Mutating a nanobody against a nucleotidyltransferase domain protein

The target is a polymerase beta nucleotidyltransferase domain-containing protein from Candidatus Hakubella thermalkaliphila. The site spans helices, strands and loops, and mixes aromatic, aliphatic and charged side chains.

Target sequence: MVSGETMTRIKLPAQELERLKVGLVYIFGSQTLGIQTPLSDIDIGIVFFDRKILDDFRMRRKTYTELYDVFADIFPTTLEKELDLVFLQQTPLDFQYDGIVKGKILDQRDPKFRVDYEEQILVSI

Starting nanobody: QLQLVESGGGLVQAGGSMRLSCAASRNIDFYVVGWHRQAPGKQRELVAKIQPYITQYADSVKGRFTISRDNTKNTVYLQMNSLKVEDTAVYYCAARLVFGSEDYWGQGTQVTVSS

Predicted complex (target, then binder):
Amino acid sequence: MVSGETMTRIKLPAQELERLKVGLVYIFGSQTLGIQTPLSDIDIGIVFFDRKILDDFRMRRKTYTELYDVFADIFPTTLEKELDLVFLQQTPLDFQYDGIVKGKILDQRDPKFRVDYEEQILVSI
Amino acid sequence: QLQLVESGGGLVQAGGSMRLSCAASRNIDFYVVGWHRQAPGKQRELVAKIQPYITQYADSVKGRFTISRDNTKNTVYLQMNSLKVEDTAVYYCAARLVFGSEDYWGQGTQVTVSS
């Protein structure tokens, strides 16, 4: 359950994200609501509830492609207006730290999971 | 610091094929790598880029160029087929860390397509 009575929906397909076991979605870049500025760069960081989905190359590739399609349908992209998608748990800790500090939560399925993840990264650096 | 070295350019007749290579000095798993080109008197333009599993192309090269990556060799390729005189340019490999803002550039390799 997302916190707040007036949580703004950003057209995320909740069923697809749940099916893919997505725990957190961070957004970075020049604009979080590129709907009014279609040429803005969009950076998306994904944190899964369970890292095991990332252990298998075929599953990892399939999940990446499916999530890329989800966000490409939401945020208009061109070759010059970039959509970057990364699985944060696969990146170095300093990269994840930068993501937590500079990014904004676009979606979270479990506030305790977010706090636990962010605390783990902050303590580890 | 990431070093990029392009190779594979040269002279080719229109309709021909050529493959460019971009060798990286370290692992590029978390980099977005792109091929850019600059024709005389024109601005540099991005023609293809590759993320881990996604490739994207400029409309002018779609269907003719293919970007690919071999992470075991830290190398990105640009396969160019059905070359046109308009494809004549210096081709540059560029890379940036995913979510990063700093681009690393190679020195470029000349591709000349003769009619």
């Amino acid at each position: 359950m997302v916190s707040g009575e007036t949580m703004t929906r950003i057209k995320l397909p909740a069923q697809e994200l749940e099916r893919l076991k997505v725990g957190l979605v961070y957004i970075f870049g020049s604009q979080t609501l590129g709907i009014q500025t279609p040429l803005s760069d969009i950076d998306i960081g994904i944190v899964f509830f369970d890292r095991k989905i990332l252990d298998d190359f075929r599953m990892r590739r399939k999940t990446y492609t499916e999530l890329y399609d989800v966000f490409a349908d939401i945020f208009p992209t061109t070759l010059e207006k970039e959509l970057d998608l990364v699985f944060l748990q696969q990146t170095p800790l300093d990269f994840q730290y930068d993501g937590i500090v500079k990014g904004k939560i676009l979606d979270q399925r479990d506030p305790k999971f977010r706090v636990d993840y962010e605390e783990q990264i902050l303590v580890s650096i | 610091q990431l070093q990029l070295v392009e190779s594979g350019g040269g002279l080719v007749q229109a309709g021909g094929s050529m493959r460019l290579s971009c060798a990286a000095s370290r692992n590029i798993d978390f980099y977005v790598v792109g091929w850019h080109r600059q024709a005389p008197g024109k601005q540099r333009e991005l023609v293809a880029k590759i993320q881990p599993y996604i490739t994207q192309y400029a409309d002018s090269v779609k269907g003719r160029f293919t970007i690919s990556r071999d992470n075991t060799k830290n190398t990105v390729y640009l396969q160019m087929n059905s070359l046109k005189v308009e494809d004549t340019a210096v081709y540059y490999c560029a890379a940036r860390l995913v979510f990063g803002s700093e681009d690393y550039w190679g020195q470029g390799t000349q591709v000349t397509v003769s009619s």

Numbering runs sequentially along each chain and follows no antibody scheme. All structures and effects on binding are a prediction model's presumably reasonable guesses, not measurements. Each candidate is made from the baseline, the best design so far, and compared with it.

The first candidate is Y57->V/A58->W/F99->Q. Binder Y57 and A58, in CDR2, only graze target L79, while F99 in CDR3 nestles among target F28, D43, I44, G45, D84, V86 and F95. Carrying these mutations, the binder is predicted to be greatly impaired in binding. No reliable pose emerges, plausibly because polar glutamine cannot replace a ring in a largely hydrophobic pocket.

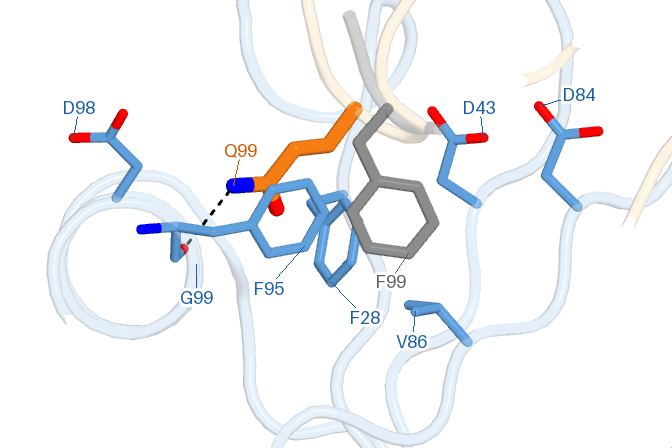
F99->Q is shown with the old side chain gray, the new one orange, and target residues, including F28, V86 and F95, blue. In every panel, a dashed line is a polar contact in that particular model; the text counts only contacts that most of the models share.

Y53->M/L97->V/F99->Y changes the same ring, along with L97, which has no lasting contact, and CDR2's Y53, which lies against target F57, R61 and Y64 and hydrogen-bonds to R60. Relative to the baseline, this makes a far poorer predicted binder. Its placement is uncertain. Losing the ring at 53 or burying a hydroxyl at 99 could be responsible.

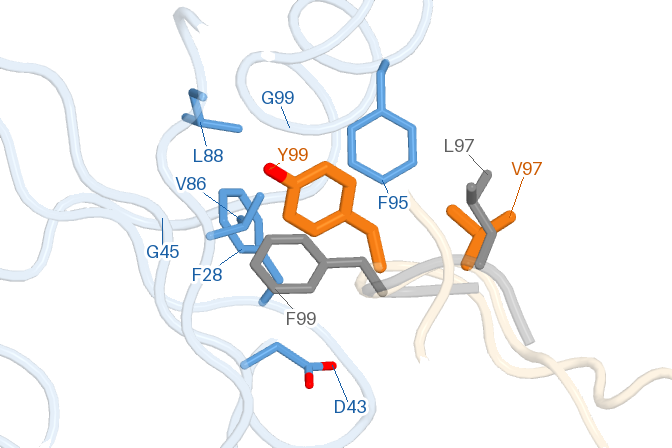
F99->Y and L97->V appear with target F28, V86 and F95.

Q51->S/Y53->R/I54->V concentrates on CDR2, where Q51 hydrogen-bonds to target Y64 and binder I54 rests on target Y64 and Y68. The computed effect on binding is strongly detrimental. No dependable complex forms in the model. The shorter side chains may lose their reach, and arginine may be repelled by target R60 and R61.

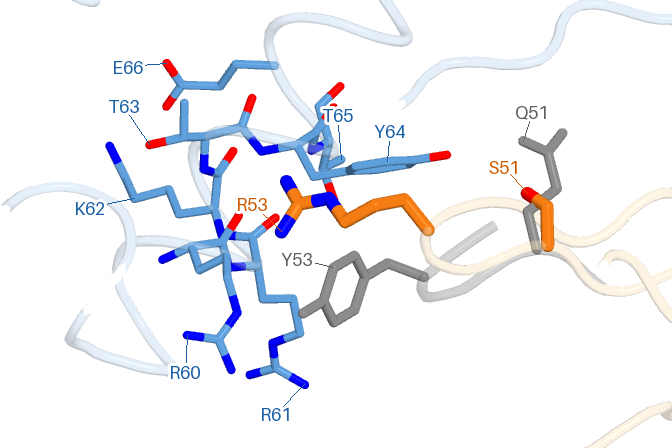
Y53->R and Q51->S are laid onto the earlier pose beside target R60, R61 and Y64.

F30->R/K49->I/Y53->W alters Y53 and two other contacts. F30 in CDR1 touches target Q90 and T91, and K49 in CDR2 forms a salt bridge with target E82 and a hydrogen bond to the L79 backbone. This variant's modelled binding is much weaker than the baseline's. Its contacts cannot be read reliably, but isoleucine can supply neither of lysine's polar interactions.

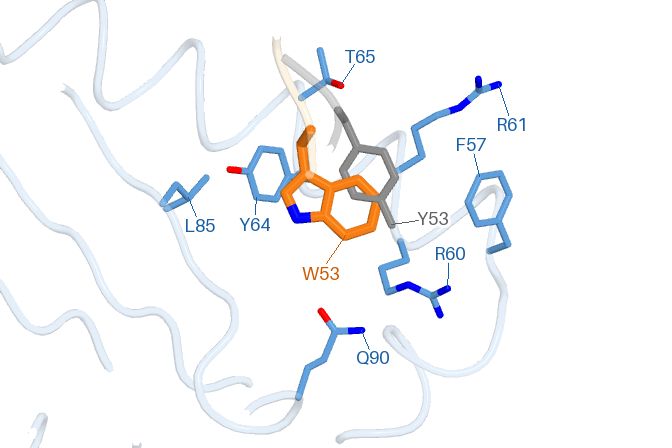
Y53->W is laid onto the earlier pose near target F57, R60 and Y64.

K49->L/Q56->I/F99->R replaces that lysine, the pocket ring and CDR2's Q56, which hydrogen-bonds to target Y68. The predicted result is a large loss of binding. The pose is unresolved, and the chemistry suggests a double mismatch: hydrocarbon where polar bonds were, and a charge in a greasy pocket.

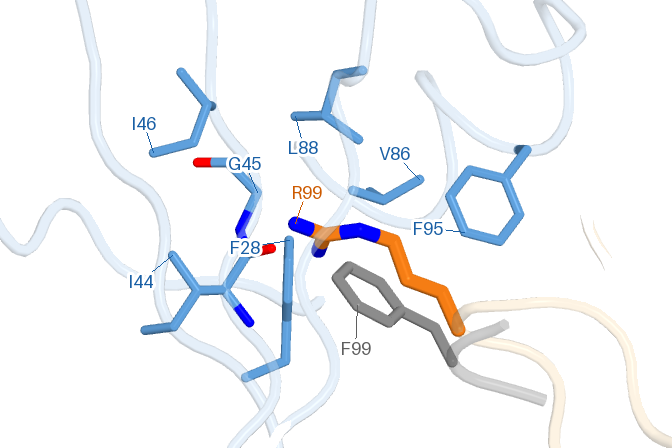
F99->R is laid onto the earlier pose among target F28, I44, V86 and F95.

F30->Q/Q51->Y/I54->Y changes the binder's contact with target Q90 and T91 and two of its contacts with target Y64. The prediction classes it as strongly affinity-reducing. No trustworthy pose results, perhaps because two added tyrosines crowd the target helix.

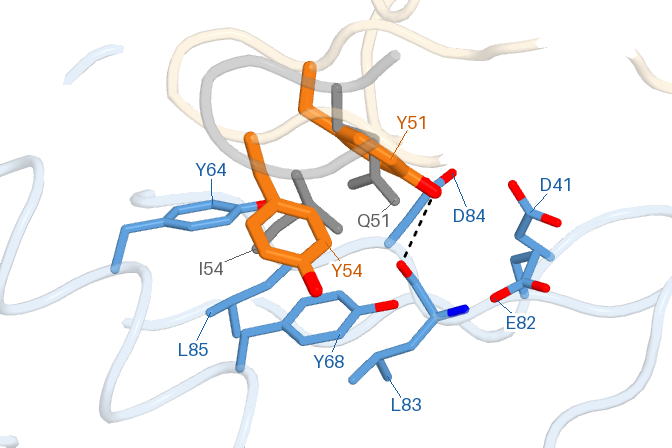
Q51->Y and I54->Y appear with target Y64, Y68 and D84.

F30->L/Y53->F/V98->I trims the residue on target Q90 and T91, removes the hydroxyl near target R60, and enlarges a CDR3 valine lying on target D84 and V86. With these mutations, the binder is improved in predicted binding and becomes the baseline. L30 keeps target T91, F53 packs against target F57, R60, R61 and Y64, and I98 touches target V86, while F99 loses target D84. Keeping all three hydrophobic may refine the fit, though no single mutation can be credited.

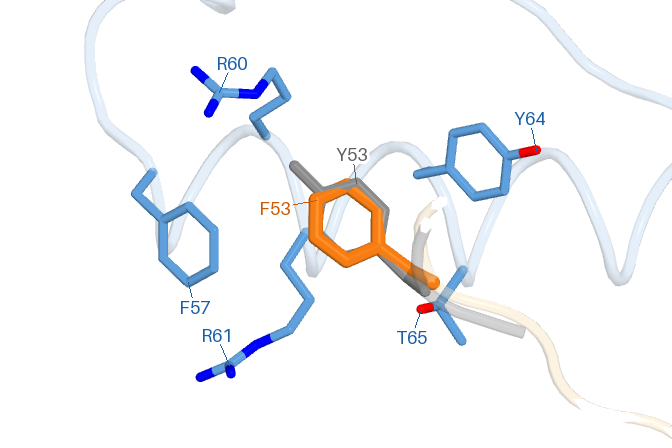
Y53->F appears with target F57, R60, R61 and Y64.

P52->Y/I98->K/F99->Y replaces a CDR2 proline touching target Y64 and the CDR3 pair whose contacts include target V86 and F95. Relative to the baseline, it is expected to be a far poorer binder. The pose shifts: Y52 still meets target Y64 but F53 no longer does, K98 only brushes target D84, and Y99 lies on target T91, P92 and F95. A more polar CDR3 tip may fit the pocket badly.

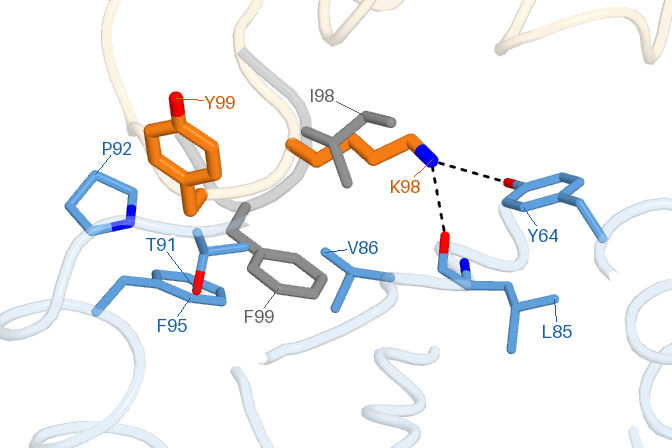
F99->Y and I98->K appear near target V86, P92 and F95, with the old binder laid onto the new pose.

L30->N/F53->Y makes the residue on target T91 polar and restores the hydroxyl on the ring beside target R60. The modelled effect on binding is detrimental. N30 merely skims target P92, although Y53 regains its hydrogen bond to target R60 and F99 again touches target D84. The recovered contacts apparently do not repay the lost hydrophobic packing.

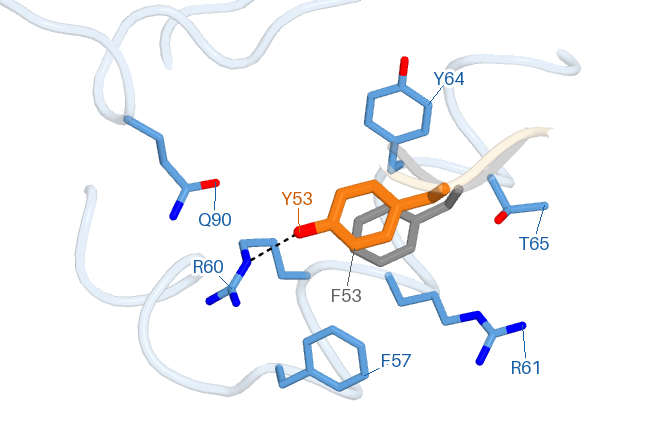
F53->Y appears with target F57, R60, R61 and Y64.

F53->A/I98->R removes the ring lying along the target helix and puts a charge where isoleucine meets target V86. This variant's predicted binding is far weaker than the baseline's. It has no settled pose, and the loss of either hydrophobic contact could be the reason.

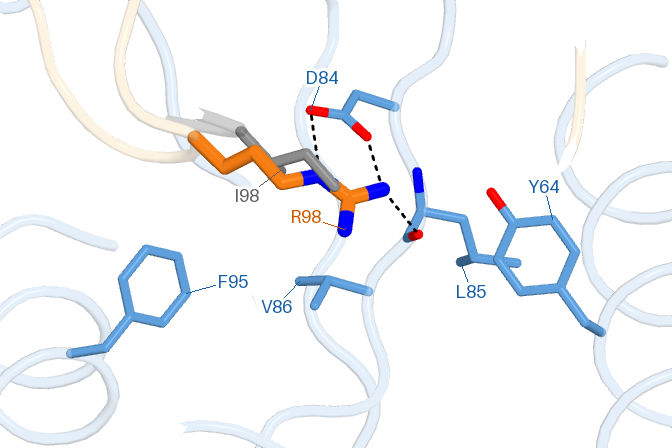
I98->R appears with target D84, V86 and F95.

P52->A/I54->V shrinks two CDR2 residues, both touching target Y64 and the second also Y68. The computed result is a gain in binding, and both mutations are carried forward. The new residues keep those partners, while binder Q51 and F99 gain contact with target D84, and I98 with target F95. Smaller side chains, or release from proline's rigid backbone, may let the binder settle more closely.

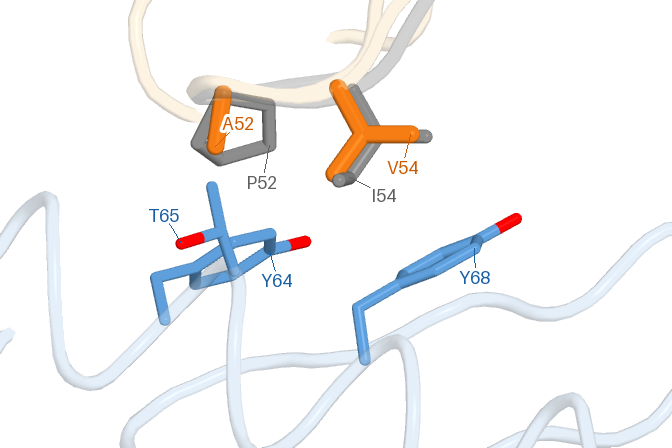
I54->V and P52->A appear with target Y64, T65 and Y68.

F53->I/Y57->R replaces the ring on target F57, R60, R61 and Y64 and a tyrosine at the fringe of target L79. It is classed as sharply reducing predicted affinity. The model finds no firm placement, possibly because a branched side chain cannot cover the helix as a flat ring does.

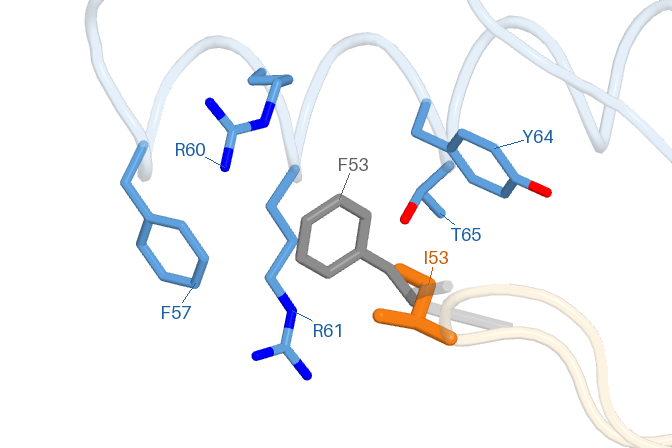
F53->I appears with target F57, R60, R61 and Y64.

K49->M/Q56->T changes the lysine holding target L79 and E82, and a glutamine now only loosely near target Y68, T78 and L79. Carrying this pair, the binder is severely impaired in modelled binding. M49 touches target E82 without a salt bridge, T56 makes no stable contact, and both position 49 and framework L46 let go of target L79. Since Q56 has little contact to lose, lysine's missing amino group is the likelier cause.

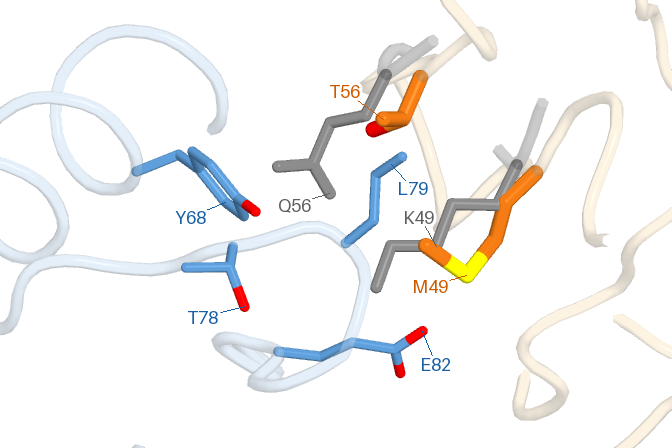
K49->M and Q56->T appear with target Y68, T78, L79 and E82.

L30->V/R96->K/I98->T involves L30 on target T91, I98 on target D84 and F95, and CDR3's R96, which forms salt bridges with target E82 and D84. Against the baseline, these mutations make a much poorer predicted binder. No clear pose remains. Lysine keeps the charge but may not span two carboxylates as arginine can, and the other two mutations remove hydrophobic surface.

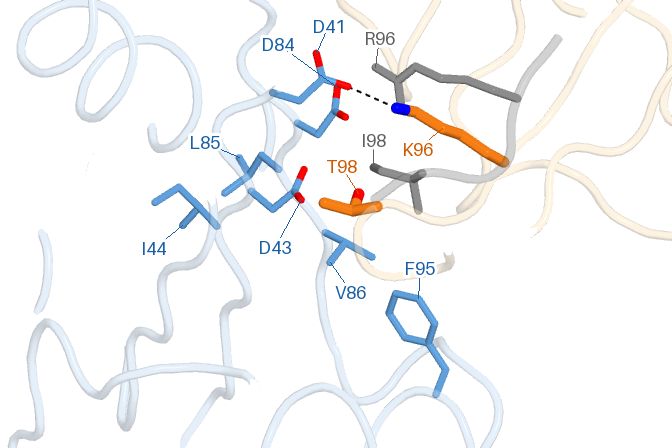
I98->T and R96->K appear with target D84, V86 and F95.

K49->Y/Q51->Y/F99->W places large aromatics at the lysine paired with target E82, at the pocket ring, and at Q51, which now hydrogen-bonds to target Y64 and the backbone of L83 and L85. The expected effect on binding is heavily detrimental. The binder cannot be placed with confidence, and both crowding and lost polar bonds are plausible causes.

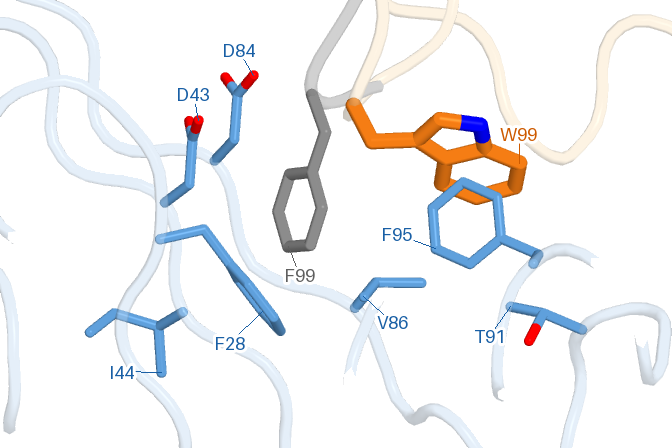
F99->W is laid onto the earlier pose among target F28, D84, V86 and F95.

V54->I/G100->S/D103->R restores isoleucine where valine meets target Y64 and Y68, and changes two CDR3 residues that lack persistent contacts. This variant's predicted binding is stronger, so it becomes the baseline. I54 adds target T65, S100 still has no steady partner, and R103 forms a salt bridge with target E82. Reversing a negative charge beside an acidic patch probably helps, though the extra packing may too.

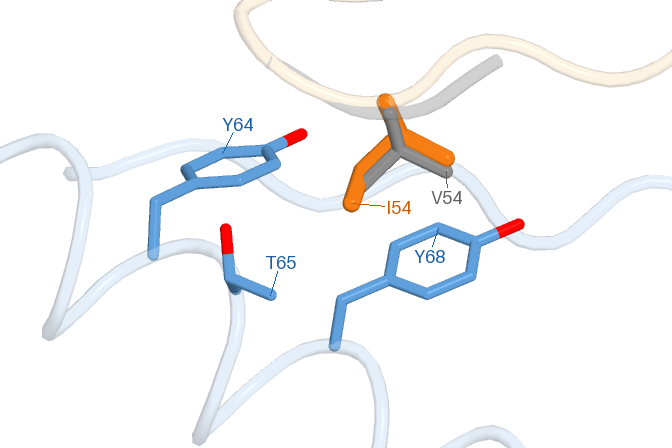
V54->I appears with target Y64, T65 and Y68.

L30->Q/I98->K/F99->W replaces the leucine on target T91, the isoleucine on target D84 and F95, and the pocket ring. The modelled result is a large loss of binding. The binder shifts, leaving Q30 and K98 with only glancing contacts and W99 on target T91, P92 and F95. Binder D29 gains a salt bridge with target R60, but F53 loses target R60 and Y64, and Q51 its bond to target L85. A bulkier, charged tip may pull CDR2 out of register.

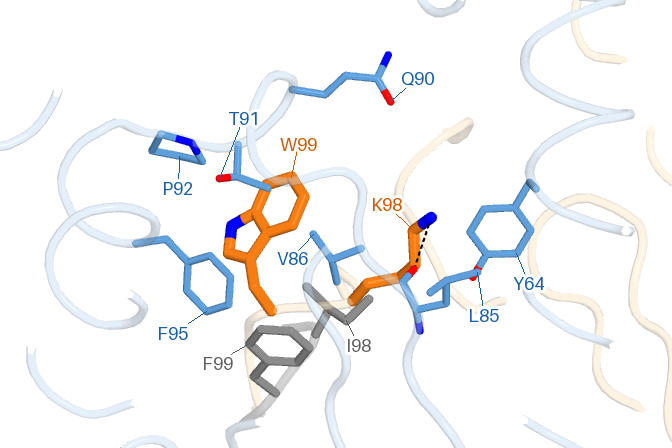
F99->W and I98->K appear with target V86, T91, P92 and F95.

The best design carries F30->L/P52->A/Y53->F/V98->I/G100->S/D103->R. It has a confidently modelled interface and is predicted to bind far better than the starting nanobody.

Final sequence: QLQLVESGGGLVQAGGSMRLSCAASRNIDLYVVGWHRQAPGKQRELVAKIQAFITQYADSVKGRFTISRDNTKNTVYLQMNSLKVEDTAVYYCAARLIFSSERYWGQGTQVTVSS

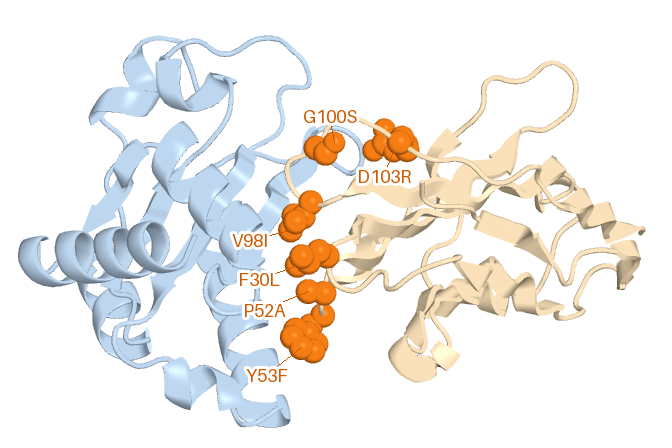
The final complex shows the target in pale blue and the binder in pale orange, with side chains that differ from the start as orange spheres.

The predictions favor a binder with two hydrophobic anchors. F99, supported by isoleucine at 98, fills the pocket around target F28, V86 and F95. F53 covers the helix from target F57 to Y64, flanked by a small residue at 52 and a branched aliphatic one at 54. At the edge, leucine at 30 suits target T91. The predictions also favor positive charge from K49, R96 and R103 around target E82 and D84, and glutamine at 51 to hydrogen-bond with target Y64 and the strand backbone.

Because every candidate combines mutations, what to avoid is an inference. The disfavored designs remove the charge at 49, put serine or tyrosine at 51, use tryptophan or a nonaromatic residue at 53, make 30 or 98 polar, or replace F99, even with another aromatic.